The target is small ribosomal subunit protein bS20 from Actinomycetes.

Target sequence: MANIKSQKKRVLTNEKRRQRNQAIRSAVRTEIRKFREAVASGDKAAAEAQLRVASRAMDKAVTKGVFHRNNGANKKSKMANAFNKMS

Starting antibody Fv, numbered sequentially along each chain: VH: QVQLQESGAGLVKPSETLSLTCGVAGGSISGYFWSWIRQPPGKGLEWIGEISHTGVTNYNPSLKSRVTISVDTSKSQFSLKLSSVTAADTAVYYCARPGSGGELSPSPYYWGQGTLVTVSS VL: DIQMTQSPSILSASVGDRVTITCRASQSIDGDLAWYQQKPGKAPTLVIYDADKLQSGVPSRFSGTESGTEFTLTISSLQPDDFATYYCQQSDIYTSTFGQGTKLEIK

This is the structural model for those sequences.
Amino acid sequence: MANIKSQKKRVLTNEKRRQRNQAIRSAVRTEIRKFREAVASGDKAAAEAQLRVASRAMDKAVTKGVFHRNNGANKKSKMANAFNKMS
Amino acid sequence: QVQLQESGAGLVKPSETLSLTCGVAGGSISGYFWSWIRQPPGKGLEWIGEISHTGVTNYNPSLKSRVTISVDTSKSQFSLKLSSVTAADTAVYYCARPGSGGELSPSPYYWGQGTLVTVSS
Amino acid sequence: DIQMTQSPSILSASVGDRVTITCRASQSIDGDLAWYQQKPGKAPTLVIYDADKLQSGVPSRFSGTESGTEFTLTISSLQPDDFATYYCQQSDIYTSTFGQGTKLEIK
Repeated sequence: MANIKSQKKRVLTNEKRRQRNQAIRSAVRTEIRKFREAVASGDKAAAEAQLRVASRAMDKAVTKGVFHRNNGANKKSKMANAFNKMS
Repeated sequence: QVQLQESGAGLVKPSETLSLTCGVAGGSISGYFWSWIRQPPGKGLEWIGEISHTGVTNYNPSLKSRVTISVDTSKSQFSLKLSSVTAADTAVYYCARPGSGGELSPSPYYWGQGTLVTVSS
Repeated sequence: DIQMTQSPSILSASVGDRVTITCRASQSIDGDLAWYQQKPGKAPTLVIYDADKLQSGVPSRFSGTESGTEFTLTISSLQPDDFATYYCQQSDIYTSTFGQGTKLEIK
């Protein structure tokens, strides 16, 4: 059993990781929202560019352990499908 | 300011197709995903699906096999068809659009007044 | 799909109370989280978007928070106009899901 000082350090480390992970999720959400807006506008060139940006942001988040790789792959597939429906 | 209004038959027979139209006034139809949302009497909200002005659709997986959403940009309208209806499809149906501005929120902000559709013999 | 579990289902409170309503997502969400207020016979109205951003025209006594998969709506000092049903909604790029709702009633 960790002593009180070790437990306090562990609590602070867990909170910092939680805050970092939330920031990463927020950044991914921002890029996905930009992609969704480009699709809604009908600007296929902008949507294609943003698809790449949002996909890279998701890949980075998966590498950092914020999202499971299967969730990341599924989301990228959903974005690609939405882009392919533009025409 | 943009205004949305649902229209269509208020009574639909079981096994038939529910058909609604959302008229859009006071704003552009382009640049947004337009949503259909329903609420059975006394129950919660259920998202049905959405469409962009260029015809890109997303549907609720539980309804996908029965739902078609379409858009007519020349009339500033988008429409919902729900096939093979049962009593469980009785609900108030809303159309909706997200807010504008710098934030990229997909959350509906402008709502129609809602229209009750009853599925009954 | 992401399920949104809202609690409590019914909340009884008095004018002036601080109240909190909670939505829990079944997994991390990569989309938007919104809160709506609905009065009987009316369409829902947007209160909070992007988990913690107050919609224009909504009183500042409303606030939202996000911690992991838990999202809260707080009313700091309940007013008579606030008795209504509240829903959370998550939206990702592909689908959207509402919570089951919380009816906020006068005690």

Every structure and binding outcome here is a computed prediction, and none has been measured.

## Light-chain Y94D

For the light-chain Y94D variant, the predicted affinity improves. The CDR-L3 tyrosine only leans against target K78, whereas aspartate keeps that contact and adds a salt bridge, the likely source of the gain. Next door, light-chain I93 picks up a backbone hydrogen bond to target R36. This variant becomes the parent sequence.

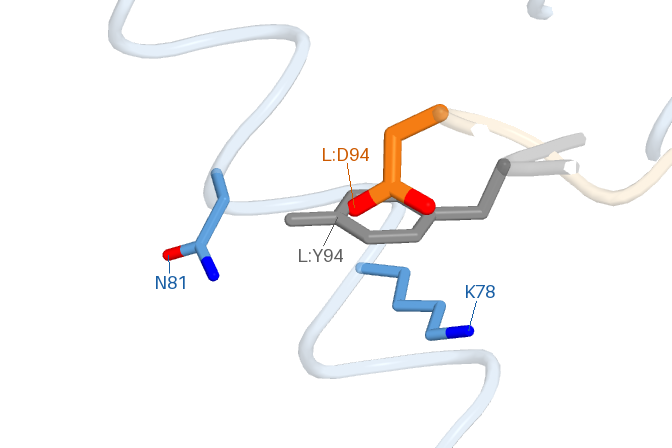
Light-chain Y94D beside target K78 and N81, with the old side chain gray, the new one orange and target residues blue. Each close-up shows one of several predicted models, with close polar atoms joined by dashes; the discussion ignores those that don't recur across predictions.

## Heavy-chain P106W

Following heavy-chain P106W, the antibody is predicted to bind about as strongly as before. The CDR-H3 proline touches target R33, and tryptophan also reaches I32 and R36. However, light-chain D32 loses its salt bridge to target R33, which may cancel the extra packing. The parent sequence keeps proline.

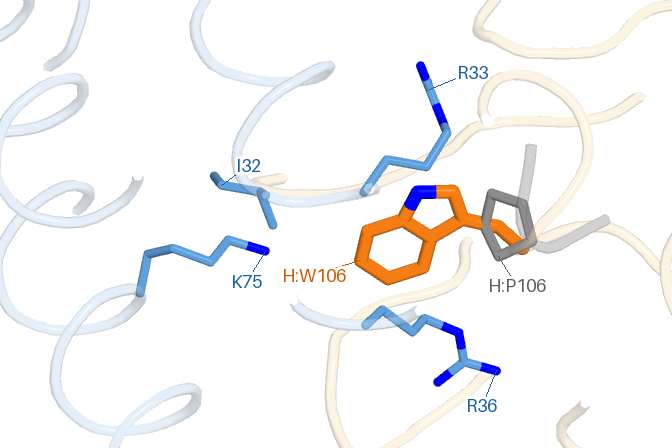
Heavy-chain P106W with target I32, R33, R36 and K75.

## Heavy-chain F33M and N58D

Taken together, heavy-chain F33M and N58D appear to disfavor binding in the model. The CDR-H1 phenylalanine covers target R36, V39 and A40, but methionine reaches only A40. In CDR-H2, D58 turns a hydrogen bond with target K85 into a salt bridge, while heavy-chain E50 loses its bridge to target R36. A looser hold around R36 is a plausible cause, though neither mutation is isolated. Both are dropped.

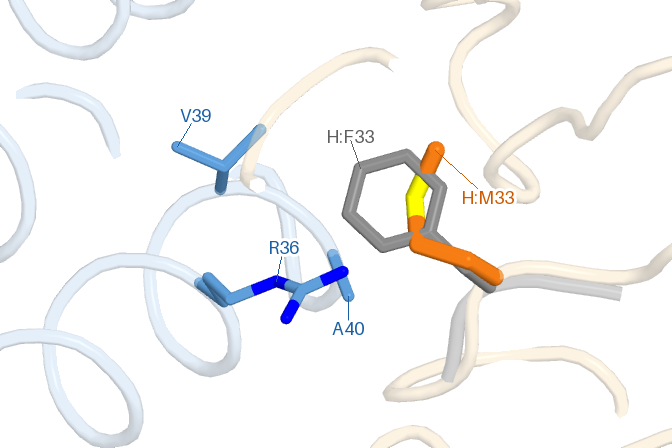
Heavy-chain F33M with target R36, V39 and A40.

## Heavy-chain F33Y and light-chain I93T

Pairing heavy-chain F33Y with light-chain I93T hurts predicted binding badly. Tyrosine stays against target R36 and A40 but leaves V39. Threonine retains contact with target R36, K78 and M79 and hydrogen-bonds to K75, but gives up I32. Each mutation adds a hydroxyl and loses a hydrophobic contact, so either could be responsible. Neither is kept.

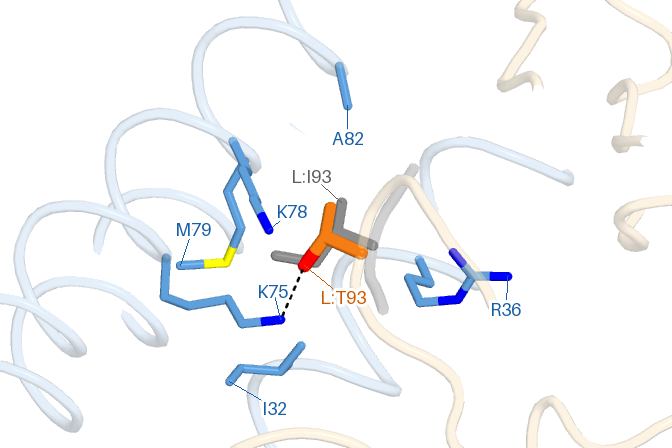
Light-chain I93T among target I32, R36, K75, K78 and M79.

## Heavy-chain S52M

The heavy-chain S52M variant is expected to associate about as readily as the parent sequence. Serine in CDR-H2 only grazes target V39 and A40, and methionine settles against both. New backbone hydrogen bonds form to target A40 and R33, but heavy-chain V56 loses touch with target M86. The added contacts bring no clear advantage, and serine stays.

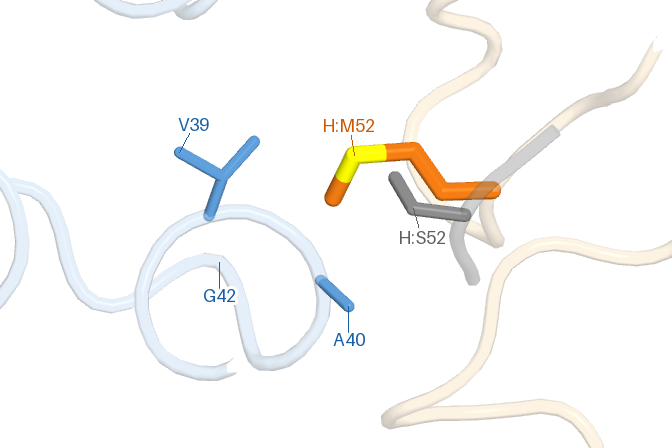
Heavy-chain S52M near target V39, A40 and G42.

## Heavy-chain L104Y and light-chain D94Q

For the variant with heavy-chain L104Y and light-chain D94Q, computed affinity holds steady. The CDR-H3 leucine rests on target R33, and tyrosine extends along the helix to K34 and E37. Glutamine forfeits the salt bridge to target K78 and only skims the surface. A gain may be balancing a loss, but the pair cannot establish that. The parent sequence stands.

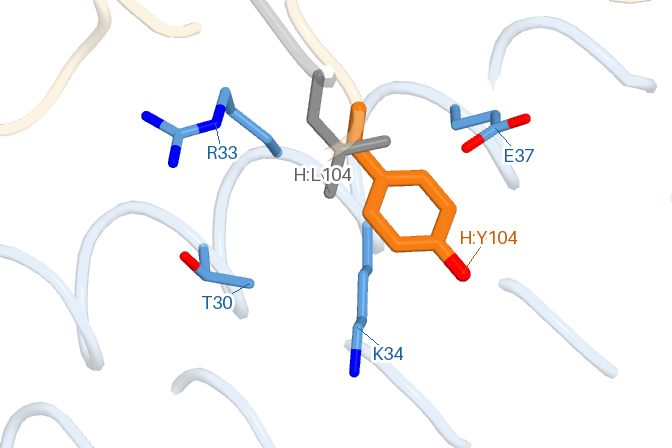
Heavy-chain L104Y alongside target T30, R33, K34 and E37.

## Heavy-chain F33W and E103G

Following heavy-chain F33W and E103G, the antibody is predicted to bind more strongly. Tryptophan preserves the packing on target R36, V39 and A40, and its indole NH lets it hydrogen-bond to the R36 backbone. Heavy-chain E103 has no stable partner, whereas glycine makes a backbone hydrogen bond to target R33, perhaps because the loop can bend more freely. Either mutation may contribute, and both enter the parent sequence.

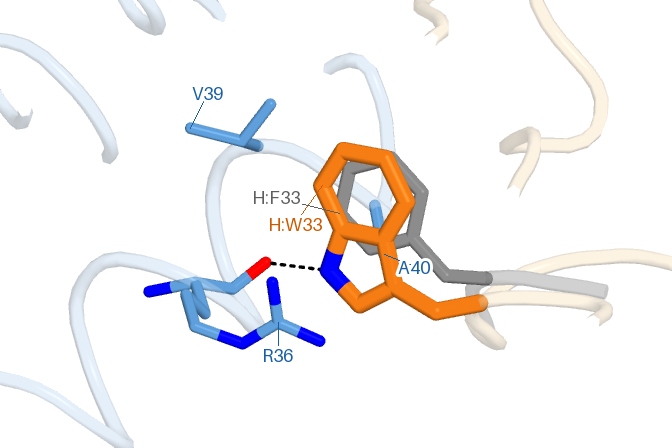
Heavy-chain F33W with target R36, V39 and A40.

## Heavy-chain S52D and V56L

Taken together, heavy-chain S52D and V56L strongly disfavor modelled binding. The antibody adopts a different pose. Residue 52 moves from the edge of target A40 to a hydrogen bond with T30, and residue 56 leaves target V39, K85 and M86 for T30 and R33. The original, largely nonpolar patch may not accommodate the charge, the reshaped side chain or both. The pair is dropped.

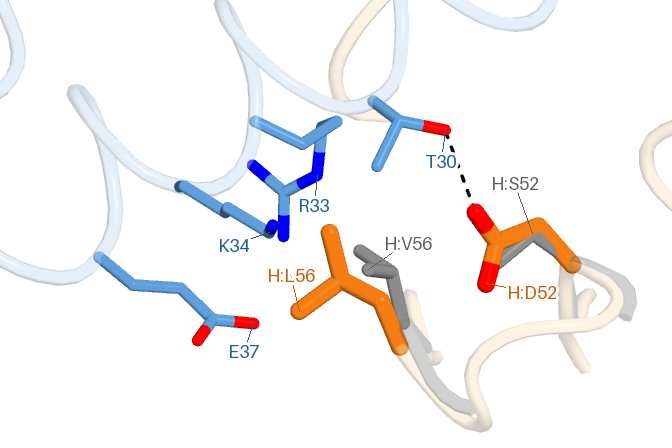
Heavy-chain S52D and V56L near target T30, R33, K34 and E37, with the old binder laid onto the new pose.

## Heavy-chain W33Y and G102S

Combining heavy-chain W33Y and G102S hurts predicted binding. Tyrosine still lies against target R36 and A40 but loses both V39 and the hydrogen bond to the R36 backbone. Heavy-chain residue 102 makes no lasting contact in either form. That points toward the ring change, although an effect on CDR-H3 shape remains possible. Neither mutation is retained.

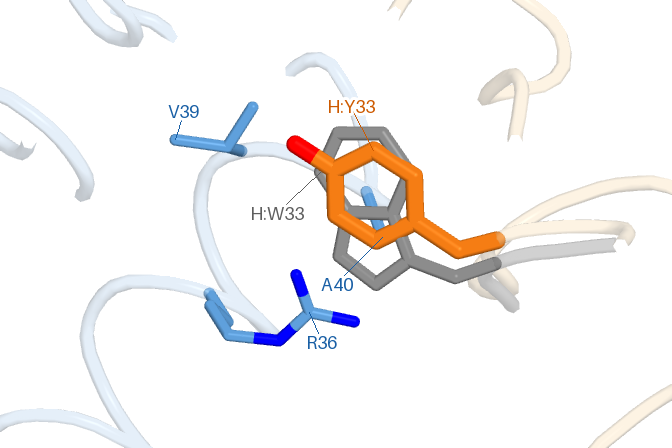
Heavy-chain W33Y with target R36, V39 and A40.

## Heavy-chain V56I and light-chain I93V

The variant carrying heavy-chain V56I and light-chain I93V is expected to associate about as readily as the parent sequence, which stays in place. I56 holds target K85 and M86 but loses V39. V93 loses target I32 while keeping R36, K75, K78 and M79. The I32 contact thus looks dispensable, and its loss alone probably does not explain the earlier threonine-containing variant.

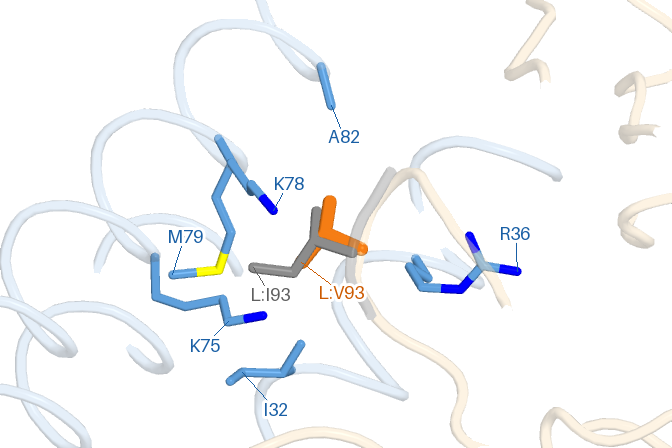
Light-chain I93V among target I32, R36, K75, K78 and M79.

## Light-chain D30Y and D94H

For the light-chain D30Y and D94H variant, predicted affinity declines. Tyrosine in CDR-L1 keeps the aspartate's packing and adds target N71, but cannot form its salt bridge to K75. Histidine touches target K78 without bridging to it, and light-chain D92 loses its own K78 bridge. Packing seems a poor substitute for this much charge pairing, and both aspartates stay.

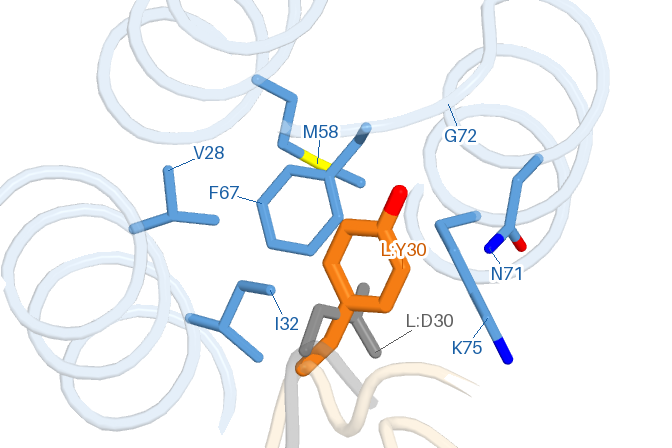
Light-chain D30Y with target I32, M58, F67, N71 and K75.

## Light-chain G31D and D32E

Following light-chain G31D and D32E, modelled binding is about as strong as before. Glutamate preserves the salt bridge to target R33. Where glycine merely brushes target R29, D31 bridges to target K75, but light-chain D30 lets go of that lysine. The bridge appears simply to change hands, and the parent sequence is unchanged.

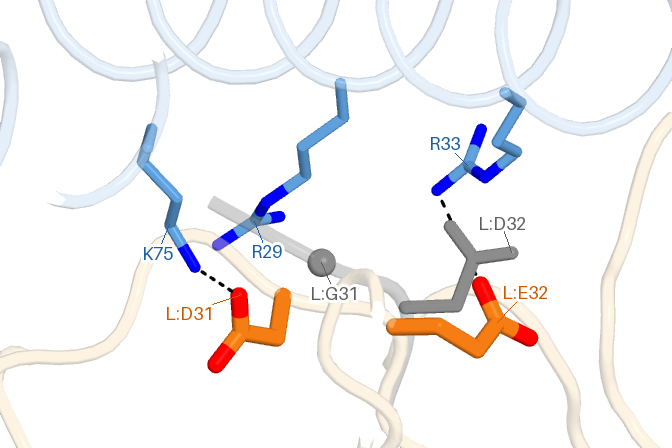
Light-chain G31D and D32E with target R29, R33 and K75.

## Heavy-chain V56I

Taken on its own, heavy-chain V56I appears binding-neutral in the prediction. Isoleucine again keeps target K85 and M86 and loses V39, so this site seems to accept either beta-branched hydrophobic residue. Valine stays.

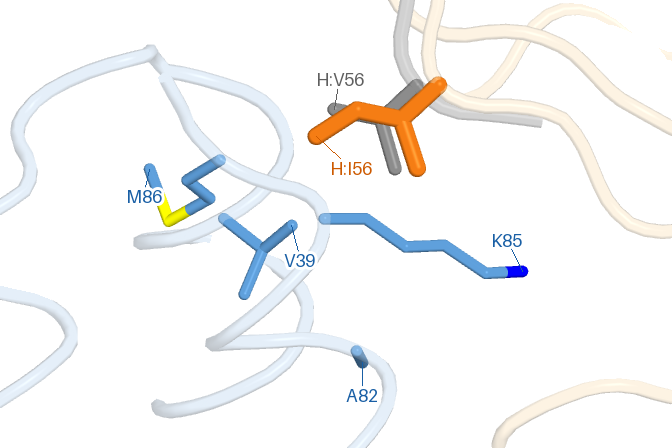
Heavy-chain V56I with target V39, A82, K85 and M86.

## Heavy-chain W33K and N58R

Introducing heavy-chain W33K and N58R hurts computed binding severely. Lysine bridges to target E37, but sacrifices the tryptophan's contacts and puts a positive charge beside target R36. Heavy-chain N58 lightly touches target R36 and K85, and arginine finds no stable partner. The pose shifts, separating heavy-chain E50 from target R36 and heavy-chain H53 from target A40 and S41. Lost packing and repulsion from this basic surface probably both matter. Neither mutation is kept.

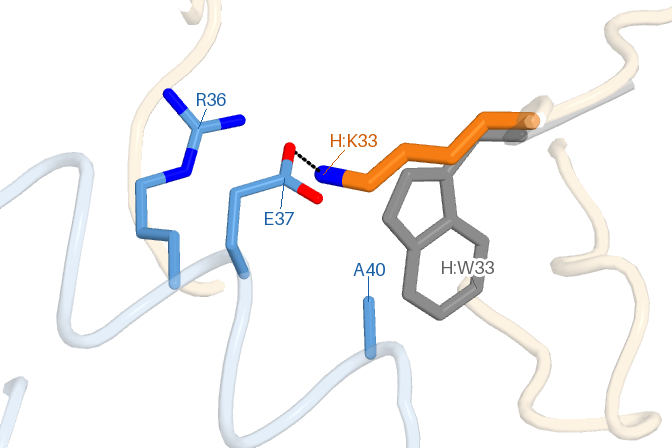
Heavy-chain W33K near target R36, E37 and A40, with the old binder laid onto the new pose.

## Light-chain D50G

The light-chain D50G variant is expected to associate about as readily as the parent sequence. Glycine removes a CDR-L2 salt bridge to target R33 and offers nothing in return. Light-chain D32 also pairs with that arginine, which may make the second bridge redundant. The aspartate is left in place.

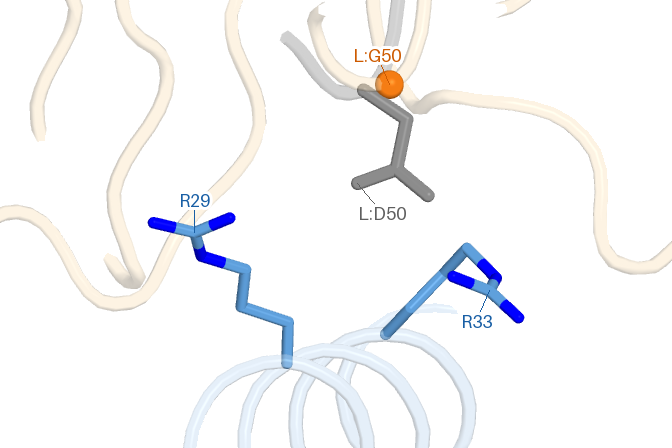
Light-chain D50G near target R29 and R33.

## Heavy-chain S52T and G102L

For the heavy-chain S52T and G102L variant, predicted affinity improves. Threonine sits against target A40, which serine hardly reaches, while heavy-chain residue 102 still has no steady contact. Backbone hydrogen bonds appear from heavy-chain G31 to target A40 and from light-chain D30 to target R29, although a few other contacts lapse and light-chain K53 approaches the like-charged R29. A closer fit around A40 is plausible, but leucine could act indirectly through CDR-H3. Both mutations join the parent sequence.

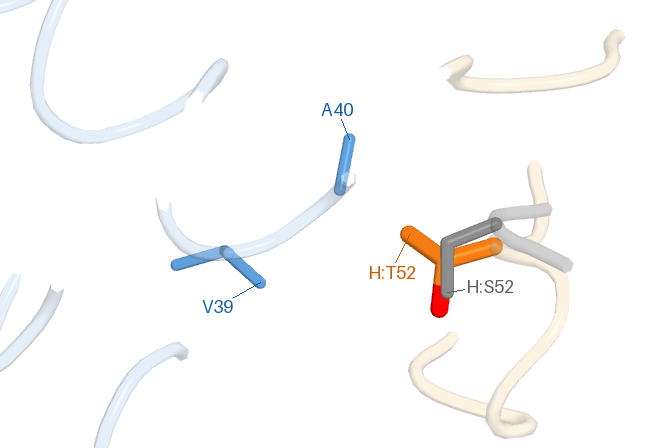
Heavy-chain S52T beside target V39 and A40.

## Light-chain D32Y and D94W

Following light-chain D32Y and D94W, the antibody is predicted to bind more weakly. Tyrosine lies against target R33 without the salt bridge and leaves R29. Tryptophan covers target K78 and M79, but the K78 bridges from light-chain positions 92 and 94 both disappear. Aromatic surface again seems not to repay the lost charges, and the pair is dropped.

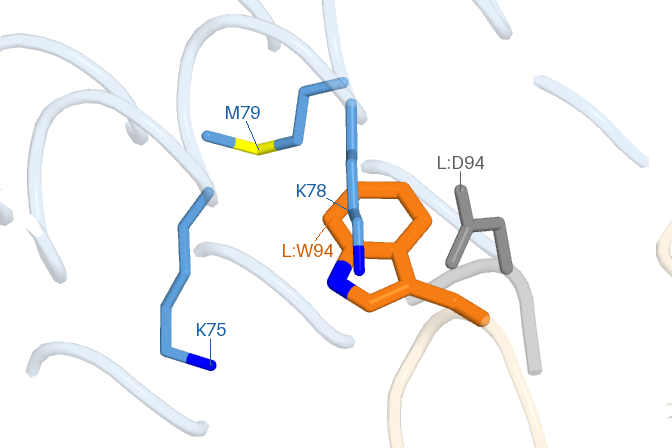
Light-chain D94W with target K75, K78 and M79.

## What the target wants

The best design carries heavy-chain F33W, S52T, G102L and E103G with light-chain Y94D. It is predicted to bind far better than the start, through a confidently modelled interface.

Final sequence: VH: QVQLQESGAGLVKPSETLSLTCGVAGGSISGYWWSWIRQPPGKGLEWIGEITHTGVTNYNPSLKSRVTISVDTSKSQFSLKLSSVTAADTAVYYCARPGSGLGLSPSPYYWGQGTLVTVSS VL: DIQMTQSPSILSASVGDRVTITCRASQSIDGDLAWYQQKPGKAPTLVIYDADKLQSGVPSRFSGTESGTEFTLTISSLQPDDFATYYCQQSDIDTSTFGQGTKLEIK

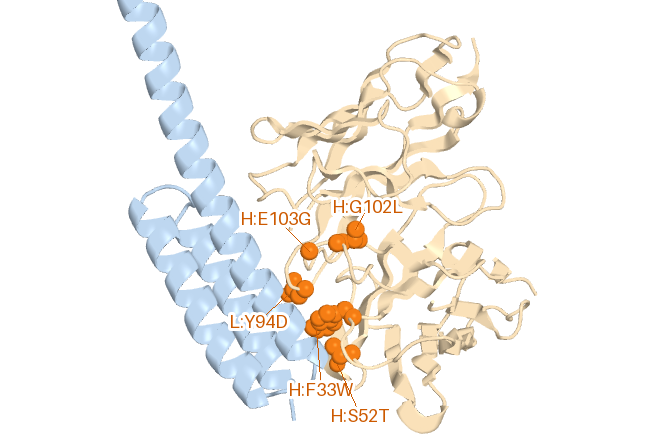
The final complex, with the target pale blue, the binder pale orange and side chains that differ from the start as orange spheres.

The predictions favor a heavy chain that fits closely around target R36, V39 and A40. Tryptophan at heavy-chain 33 supplies broad packing and a hydrogen bond, supported by an acidic E50, a compact T52, a hydrogen-bonding H53 and valine or isoleucine at 56. The W33 and T52 gains each come with a CDR-H3 mutation, so their individual shares are unknown.

On the light chain, they favor acidic side chains facing target R33, K75 and K78, with a nonpolar residue at light-chain 93 against target M79. Aspartate at light-chain 94 has the clearest individual support, though glutamine is tolerated there alongside heavy-chain L104Y, and light-chain D50 looks dispensable.

The paired variants argue against replacing several light-chain acids with aromatic rings, adding positive charge near target R36, or putting methionine or tyrosine at heavy-chain 33. Heavy-chain D52 with L56 is also disfavored. Extra bulk alone, at heavy-chain 52 or 106, brings no clear predicted gain.